# Side-chain changes in a nanobody directed at a *Paenibacillus larvae* protein

The target is a glycosyltransferase 2-like domain-containing protein from *Paenibacillus larvae*.

Target sequence: MLILTWNSFNHTKKCLEALKSTLPDSMVEVVVFDNGSTYGTVPYLADQSWLVTVFQMYTAGFAEALNWALAYTDPESDVILLHNDILVQQPNWIELLQETAYSSPEAGIVGSRLLGGSETNNQQFTGIYEVKQVALTCSYWKKELLNQIGPLDMESAFYLGDADYCLKAKKAGFKVLYDGRISPVHFRHVPTEDPEL

Starting nanobody, numbered sequentially along the chain: QVQLVESGGGLVQAGGSLRLSCTASGYINDRTIMAWYRQAPGKERELVAAIGYYGRTFYADSVKGRFTISRDNTKNTVSLQMDSLKPEDTAVYYCNAHLPVPRPGDDYSFWGQGTQVTVSS

A model of the two together, with the target as the first chain:
């Protein structure tokens, strides 16, 4: 599992504490990639012995930061991407995403139903669907996808690399799936998921 | 804690090839990412390519398809094969080792001294 973090110590702490309670008995390695945080985030992460923590010397753009994080992954392992401002409290959420990822040999990426905003009420699809794109903020990536199409393009034409990568996956013949059974909570509305913005 | 020794720079004609090499000594683990950066006169240092312990790579768009990064974990060596070289590839090339560390304030990014690559038109 890859977790991207940049400052927001309270969000990172809440994210990781909730995550720890949901981890399966199966081998899940949790790698936290810190994209140049300051303040309390760095000493907090350093004290978490259950994590593999990587500290970046500078704040990179989203695509670069994610590509650095992906460079830690084993090509024989699937990847789960989680942002530090996402709260997941559901049991077996990793197993459910994995089940959907392996429901079809063409499935490449599985996204989740992001709940956000204290007053935001969107019609939510709770089933499983093939979609054009998903937010990568809580997503399951099959190793076949990552091994075939590689990492994000460093100078994506989009503000959100999510859409670019989903398009790249679909051009390579992979499906992008949405699993509405998994409903992580976004702590706050952040207007950008691209660190360059 | 980590020392990096670069070699293989030089002068080459446009369309030619060079191979850079870098050997790391000191503490290297299975979480260490090796990279090449470059700095042209009057410009900021920029990432060229990176490689993880398990062999995953990524490249700057400007070199993608022309440059190939590789590593030998038994010798702690990283190499950059540079093909189809252009005058805009002229820079000082720096080897980098990026380490996860258990404590804040420890050095986790180490640099070589750099090697000059000059591509003539």
């Amino acid at each position: 599992m890859l977790i991207l973090t940049w400052n927001s110590f309270n969000h990172t702490k809440k994210c990781l504490e909730a995550l720890k309670s949901t981890l399966p008995d199966s081998m899940v390695e949790v790698v936290v990639f810190d994209n140049g945080s300051t303040y309390g985030t760095v000493p907090y992460l350093a004290d978490q012995s259950w994590l593999v923590t990587v500290f970046q010397m500078y704040t990179a753009g989203f695509a670069e930061a994610l590509n650095w994080a992906l460079a830690y992954t084993d090509p024989e392992s699937d990847v789960i991407l989680l942002h530090n401002d996402i709260l997941v409290q559901q049991p077996n959420w990793i197993e459910l995403l994995q089940e959907t990822a392996y429901s079809s040999p063409e499935a490449g990426i599985v996204g989740s139903r992001l709940l956000g905003g204290s007053e935001t009420n969107n019609q939510q699809f709770t089933g499983i669907y093939e979609v054009k794109q998903v937010a990568l903020t809580c997503s399951y990536w099959k190793k076949e996808l990552l091994n075939q199409i590689g990492p994000l393009d460093m100078e994506s034409a989009f503000y959100l690399g999510d859409a670019d990568y989903c398009l790249k996956a679909k051009k390579a013949g992979f499906k992008v799936l949405y699993d509405g059974r998994i409903s992580p909570v976004h702590f706050r509305h952040v207007p950008t998921e691209d660190p360059e913005l | 804690q980590v020392q990096l020794v670069e070699s293989g720079g030089g002068l080459v004609q446009a369309g030619g090839s060079l191979r850079l090499s870098c050997t790391a000594s000191g503490y290297i683990n299975d979480r260490t990412i090796m990279a090449w950066y470059r700095q042209a006169p009057g410009k900021e240092r920029e990432l060229v390519a990176a490689i993880g312990y398990y062999g995953r790579t990524f490249y700057a768009d400007s070199v993608k398809g022309r440059f190939t990064i590789s590593r030998d974990n038994t010798k702690n060596t990283v190499s950059l094969q540079m093909d189809s070289l252009k005058p805009e590839d002229t820079a000082v090339y720096y080897c980098n080792a990026h380490l996860p560390v258990p404590r804040p304030g420890d050095d986790y990014s180490f640099w070589g001294q750099g090697t000059q690559v000059t591509v003539s038109s």

All structures and binding changes are computed rather than measured, and reflect how a structure prediction model judges each variant's interface.

## I33R

With I33R in CDR1, modelled binding drops sharply from that of the template, the best design so far and here the starting nanobody. The original isoleucine packs against target W68, A71 and Y72, whereas the arginine candidate has no reliable placement on the target. A long, charged side chain is probably ill suited to this largely nonpolar helical surface. The template keeps I33.

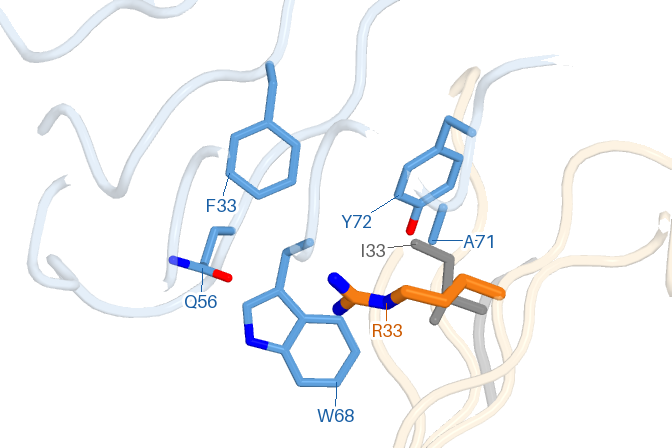
I33R beside target F33, Q56, W68, A71 and Y72, with the old side chain in gray, the new one in orange and target residues in blue. In every panel, a dashed line is a polar contact in that particular model; the text counts only contacts that most of the models share.

## R56I

Computed against the template, R56I in CDR2 is about neutral for binding. The arginine hydrogen-bonds to target T73 and N147 and to the backbone of T73 and D74, while packing on T73, P75 and L146. Isoleucine gives up the hydrogen bonds and lies against target A71, L146 and P151. Nonpolar packing appears to compensate for the polar network, but it brings no advantage, and R56 stays.

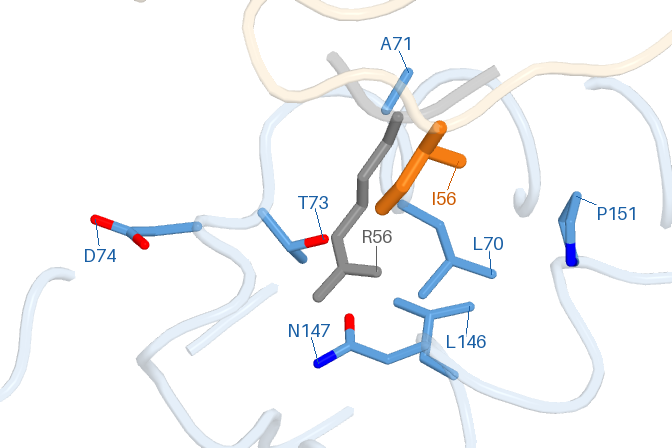
R56I among target L70, A71, T73, D74, L146, N147 and P151.

## I33L

For I33L, the predicted outcome is a large loss of affinity. The isoleucine's contacts with target W68, A71 and Y72 give way to a complex that cannot be modelled with confidence. Leucine has the same size and similar hydrophobicity, but branches one carbon farther from the backbone, so the site seems to select for shape as well. The change is dropped.

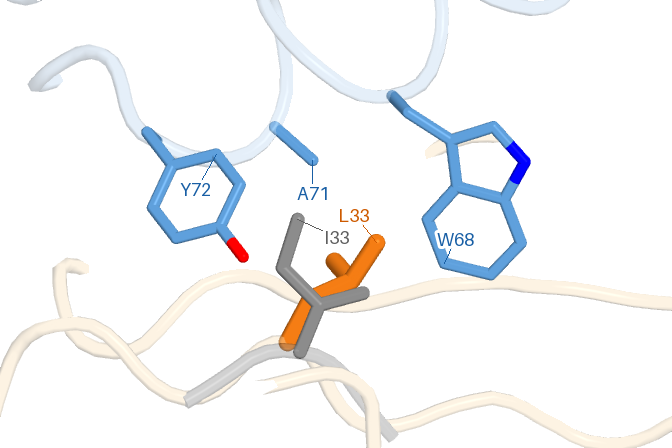
I33L next to target W68, A71 and Y72.

## P104M

When P104M is made in CDR3, modelled binding rises greatly. Proline packs on target V42 and A46, and methionine on A46 alone, while binder R56 gains a contact with target A71. These small differences do not explain so large a gain. Replacing proline frees the loop backbone and supplies a flexible, nonpolar side chain, either of which may help CDR3 settle against this helix. The candidate becomes the template.

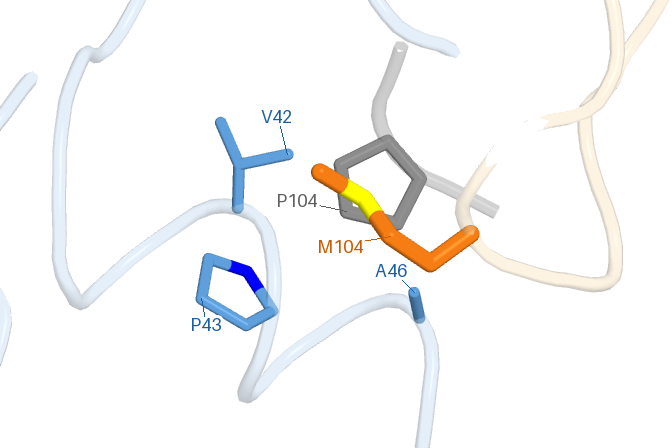
P104M alongside target V42, P43 and A46.

## R56S/H98I

Set against the template, R56S/H98I is computed to be strongly unfavorable for binding. In CDR2, R56 packs on target A71, P75 and L146 and hydrogen-bonds to T73 and N147. In CDR3, H98 hydrogen-bonds to the backbone of target F55 and touches Q56. Serine is too short to match the arginine's reach, and isoleucine lacks the histidine's polar ring. The candidate has no dependable binding mode, and neither change can be blamed alone. Both are discarded.

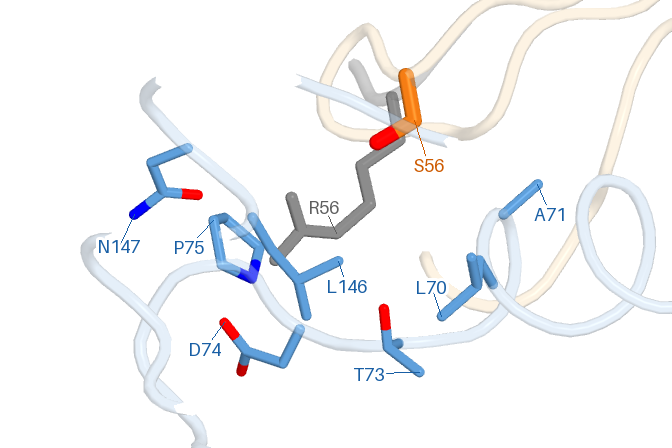
R56S with target L70, A71, T73, D74, P75, L146 and N147.

## I33M

The prediction for I33M is a steep loss of affinity. The model no longer finds a convincing complex once the isoleucine on target W68, A71 and Y72 is replaced. Methionine is nonpolar, but like arginine and leucine it lacks a branch at the β-carbon and extends farther from the backbone. This suggests that the space beside the target helix is tight. I33 is retained.

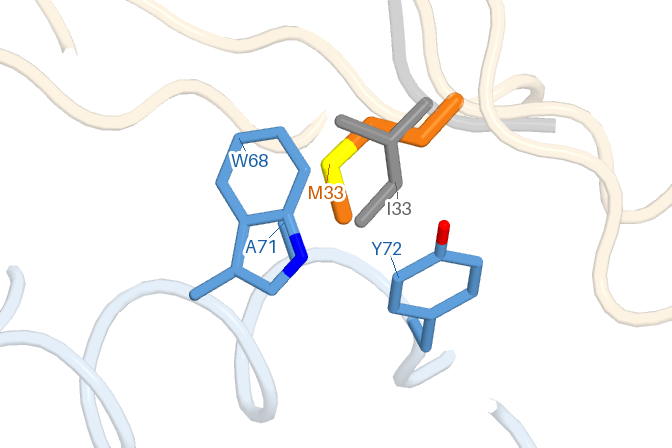
I33M facing target W68, A71 and Y72.

## R31H/H98L

With R31H/H98L, binding rises according to the model. In CDR1, R31 forms a salt bridge with target E29 and packs on V52; histidine hydrogen-bonds to E29 instead and packs on both. In CDR3, H98 gives up its hydrogen bond to the backbone of target F55 and its contact with Q56, and the leucine packs on target V54 and W68. Binder P100 loses its contact with target V54.

A plausible reading is that leucine fills a hydrophobic space between the target's strand and helix while histidine preserves a polar link to E29, although the two contributions cannot be separated. Both changes enter the template.

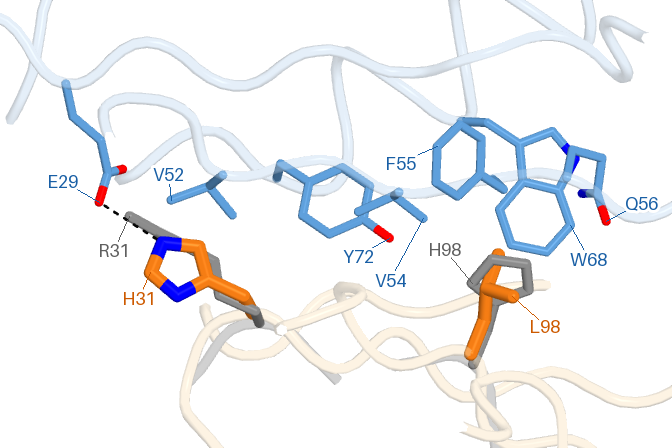
H98L and R31H with target E29, V52, V54, F55, Q56, W68 and Y72.

## I33V

Compared with the template, I33V is computed to be favorable for binding. Valine keeps the isoleucine's contacts with target W68, A71 and Y72. Nearby, binder A35 now packs on W68, the backbone of binder L98 hydrogen-bonds to Y72, and binder P100 regains target V54, although binder R56 loses some packing on target T73.

Valine retains the β-branch and is one carbon smaller, which may let the neighboring residues sit closer to the target. That reading also fits the poor predictions for arginine, leucine and methionine. V33 is carried forward.

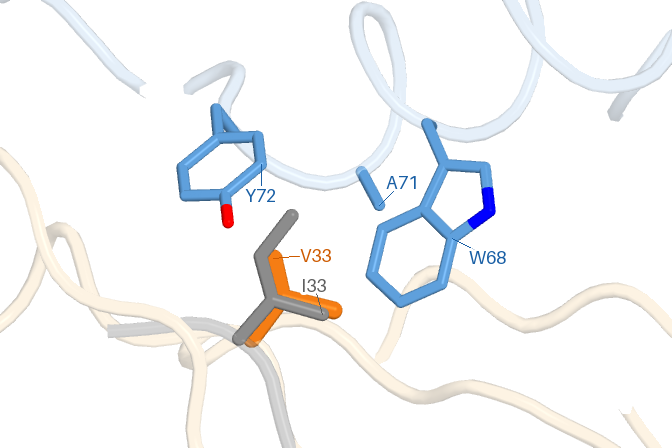
I33V against target W68, A71 and Y72.

## Y53H

For Y53H in CDR2, a large loss of affinity is predicted. The tyrosine only grazes target A71, and histidine makes no consistent contact, so the interface contacts do not account for the result. The larger, less polar ring may instead support the conformation of the binder's own loop. The template keeps Y53.

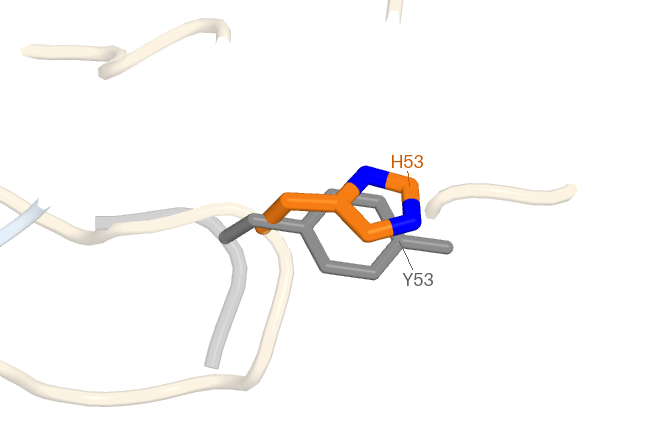
Y53H, with no target residue near enough to be drawn.

## Y53F

With Y53F, modelled binding holds roughly steady. Phenylalanine brushes target A71 just as tyrosine does, so the hydroxyl appears dispensable. Taken with the histidine result, this points to a need for the six-membered aromatic ring, perhaps within the binder itself. The template is unchanged.

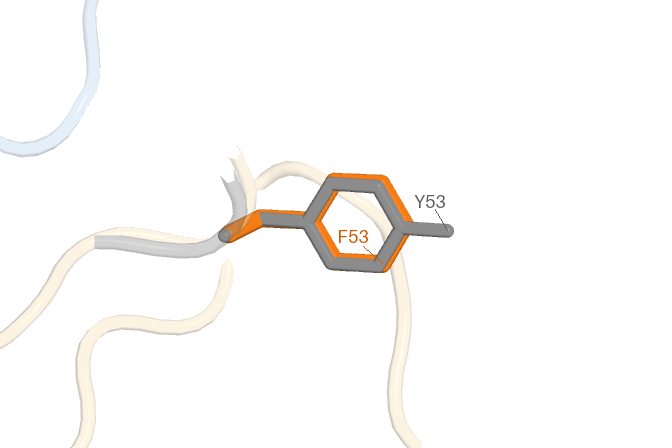
Y53F, with no target residue lying close enough to appear.

## A50P/P100K

Relative to the template, A50P/P100K is strongly negative for computed binding. Position 50 in CDR2 packs on target W68 as either alanine or proline. In CDR3, P100 lies on target V52 and V54, but lysine reaches only V52. Binder H31 also loses its hydrogen bond and packing with target E29, and binder framework residue Y37 shifts its packing from target Y58 to W68.

Proline may distort the backbone at position 50, or lysine may sit poorly on the target's valines; the candidate does not distinguish these explanations. Neither change is kept.

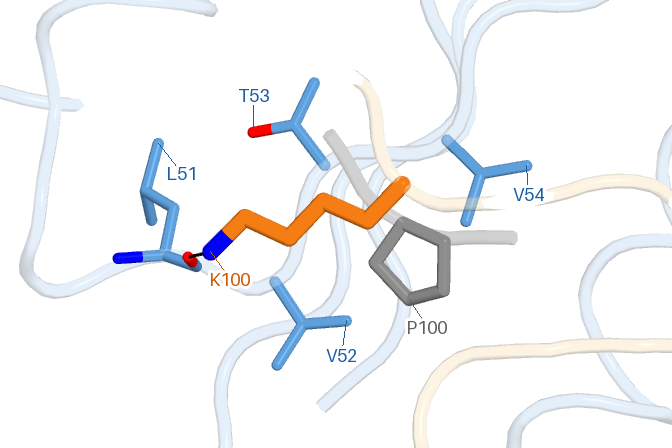
P100K near target L51, V52, T53 and V54.

## G52L/L98Y

The predicted outcome of G52L/L98Y is a severe loss of affinity. In the template, G52 of CDR2 lies at the edge of contact with target A71, and binder L98 packs on target V54 and W68, with its backbone hydrogen-bonded to Y72. The candidate cannot be placed reliably. Both changes add bulk, so crowding is a reasonable inference, though it could arise at either site. Both are set aside.

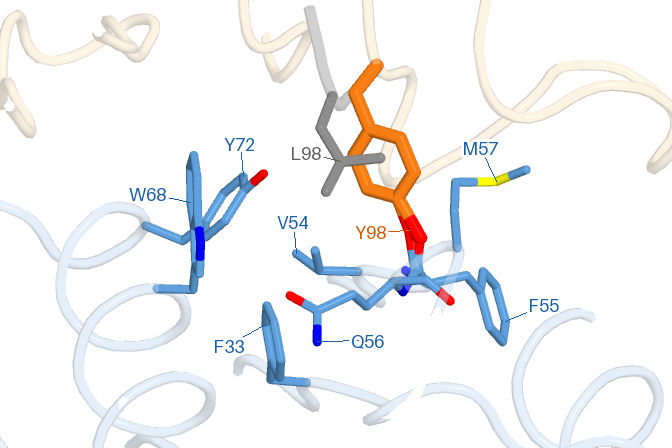
L98Y surrounded by target F33, V54, F55, Q56, M57, W68 and Y72.

## R56N

After R56N, binding falls steeply in the model. The arginine packs on target A71, P75 and L146 and hydrogen-bonds to T73 and N147, whereas the asparagine candidate has no well-defined position on the target. Asparagine is probably too short to reproduce those bonds and too polar to offer the alternative packing seen with isoleucine. R56 remains.

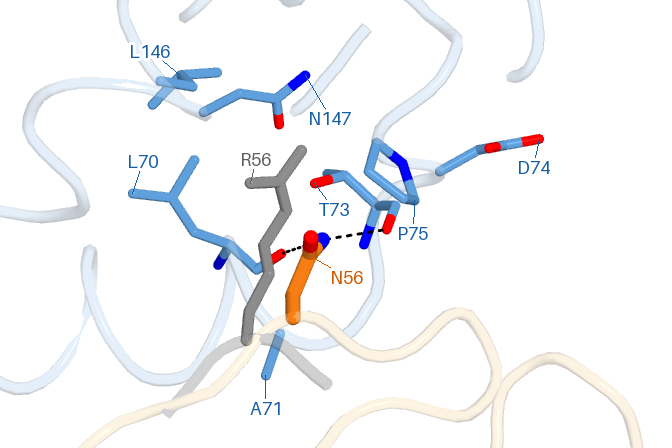
R56N amid target L70, A71, T73, D74, P75, L146 and N147.

## R56K

Computed against the template, R56K is markedly unfavorable for binding. Lysine preserves the positive charge and much of the length, yet no trustworthy complex emerges. Its amino group presumably cannot bridge target T73 and N147 as the broad guanidinium does. The site seems to accept either arginine's hydrogen-bond geometry or compact nonpolar packing, although isoleucine was tested only in the starting design. The arginine is kept.

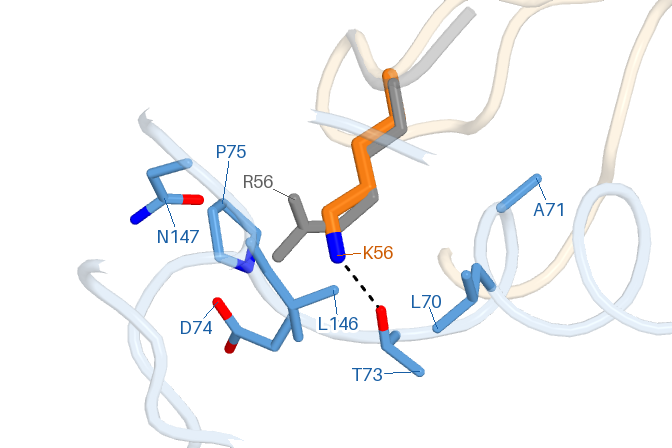
R56K near target L70, A71, T73, D74, P75, L146 and N147.

## V33T/V101P

For V33T/V101P, the prediction is a large loss of affinity. Binder V33 rests on target W68, A71 and Y72, while V101 in CDR3 packs on target F55 and shares a backbone hydrogen bond with T53. Threonine would bring a hydroxyl into the nonpolar patch, and proline has no backbone NH and restricts the loop. Either could explain why the candidate's placement is uncertain. Both valines stay.

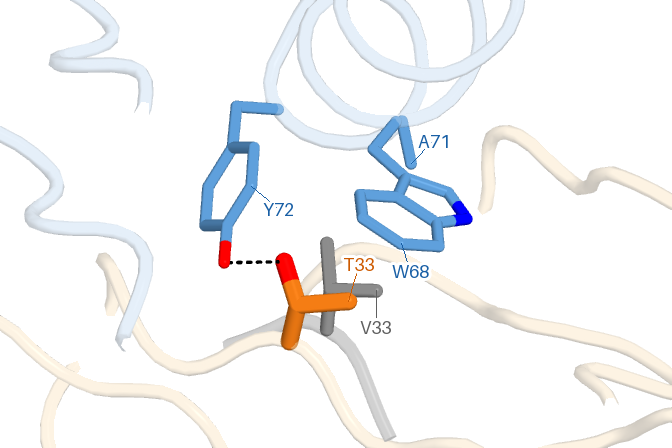
V33T beside target W68, A71 and Y72.

## Y54R

With Y54R in CDR2, modelled binding drops sharply. The tyrosine packs on target D74 and P75, and without it the model finds no credible arrangement of the two proteins. Arginine might in principle pair with the aspartate, but an aromatic face against the proline appears to matter more. The template retains Y54.

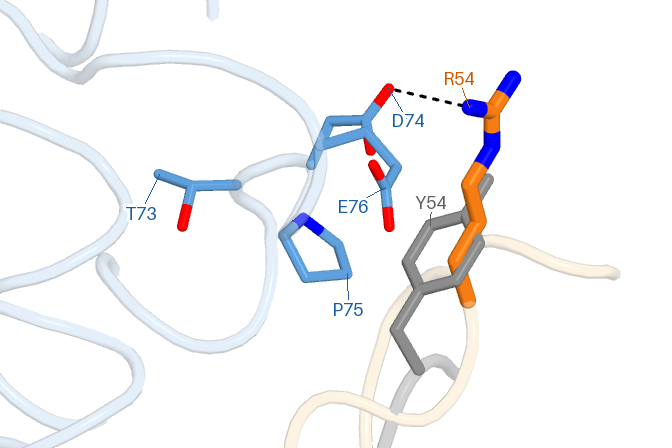
Y54R next to target T73, D74, P75 and E76.

## F58G/L99Y

Against the template, F58G/L99Y is computed to be highly detrimental to binding. F58 in CDR2 packs on target N67, W68, P151 and M154, whereas L99 in CDR3 makes only marginal contact with target V54. The candidate yields no reliable complex. Removing the well-packed ring is the likelier cause, but the added tyrosine may also contribute. Neither change is adopted.

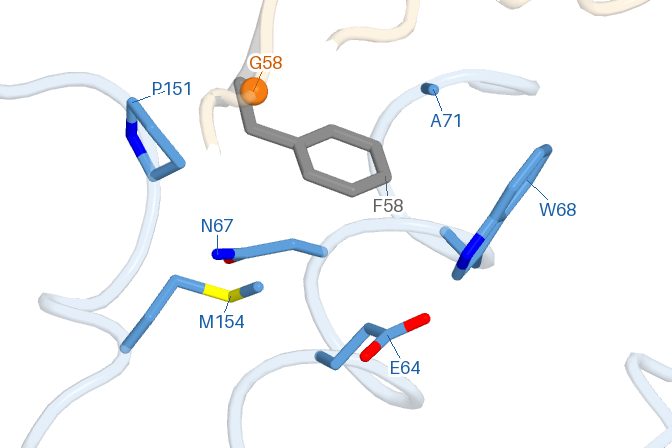
F58G, with the variant laid onto the earlier design's pose, among target E64, N67, W68, A71, P151 and M154.

## P100G

The predicted outcome of P100G is essentially no change in affinity. Proline packs on target V52 and V54, while glycine only skims V52, T53, V54 and Y72, and binder A50 loses its contact with target W68. The proline's packing thus seems dispensable, or is offset by a more flexible backbone. With no gain, P100 stays.

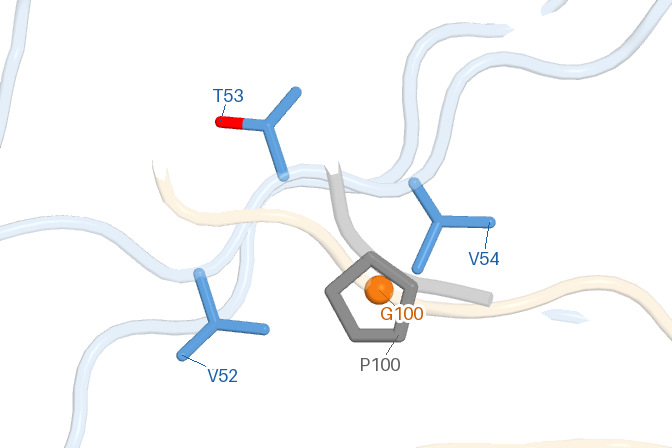
P100G along target V52, T53 and V54.

## The resulting design

The best design carries R31H/I33V/H98L/P104M. Its interface is modelled with confidence, and its predicted binding is far better than that of the starting nanobody.

Final sequence: QVQLVESGGGLVQAGGSLRLSCTASGYINDHTVMAWYRQAPGKERELVAAIGYYGRTFYADSVKGRFTISRDNTKNTVSLQMDSLKPEDTAVYYCNALLPVPRMGDDYSFWGQGTQVTVSS

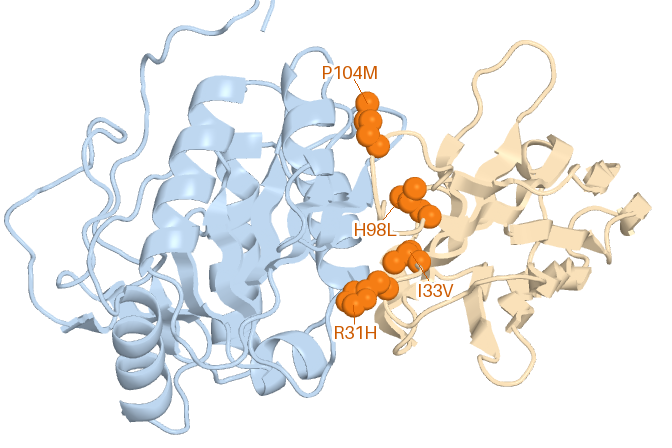
The whole final complex, with the target in pale blue, the binder in pale orange and the side chains that differ from the start as orange spheres.

## What the target asks of a binder

The predictions favor close, nonpolar packing around target W68, A71 and Y72. Binder position 33 does best with a small, β-branched hydrophobic residue, valine ahead of isoleucine. Binder A35, L47, A50, F58 and L98 complete the cover of W68. Leucine at 98 is favored in company with histidine at 31, which hydrogen-bonds to target E29.

In CDR2, the predictions favor tyrosine at 54 against target P75, tyrosine or phenylalanine at 53, and arginine at 56 reaching target T73 and N147, with isoleucine a comparable option in the starting design. In CDR3 they favor methionine at 104, which in the final model lies on target V42, P43 and A46. Binder V101 pairs with the target strand at T53, while position 100 tolerates proline or glycine. The hydrogen bond from binder Y37 to target Y58 and the salt bridge from binder K64 to target D153 persist, but their importance is untested.

The changes to avoid, on these predictions, are arginine, leucine or methionine at binder position 33, histidine at 53, arginine at 54, and asparagine or lysine at 56. Added bulk at 52 and 98, proline at 50 or 101, and removal of the ring at 58 also warrant caution, although each is seen only alongside another change.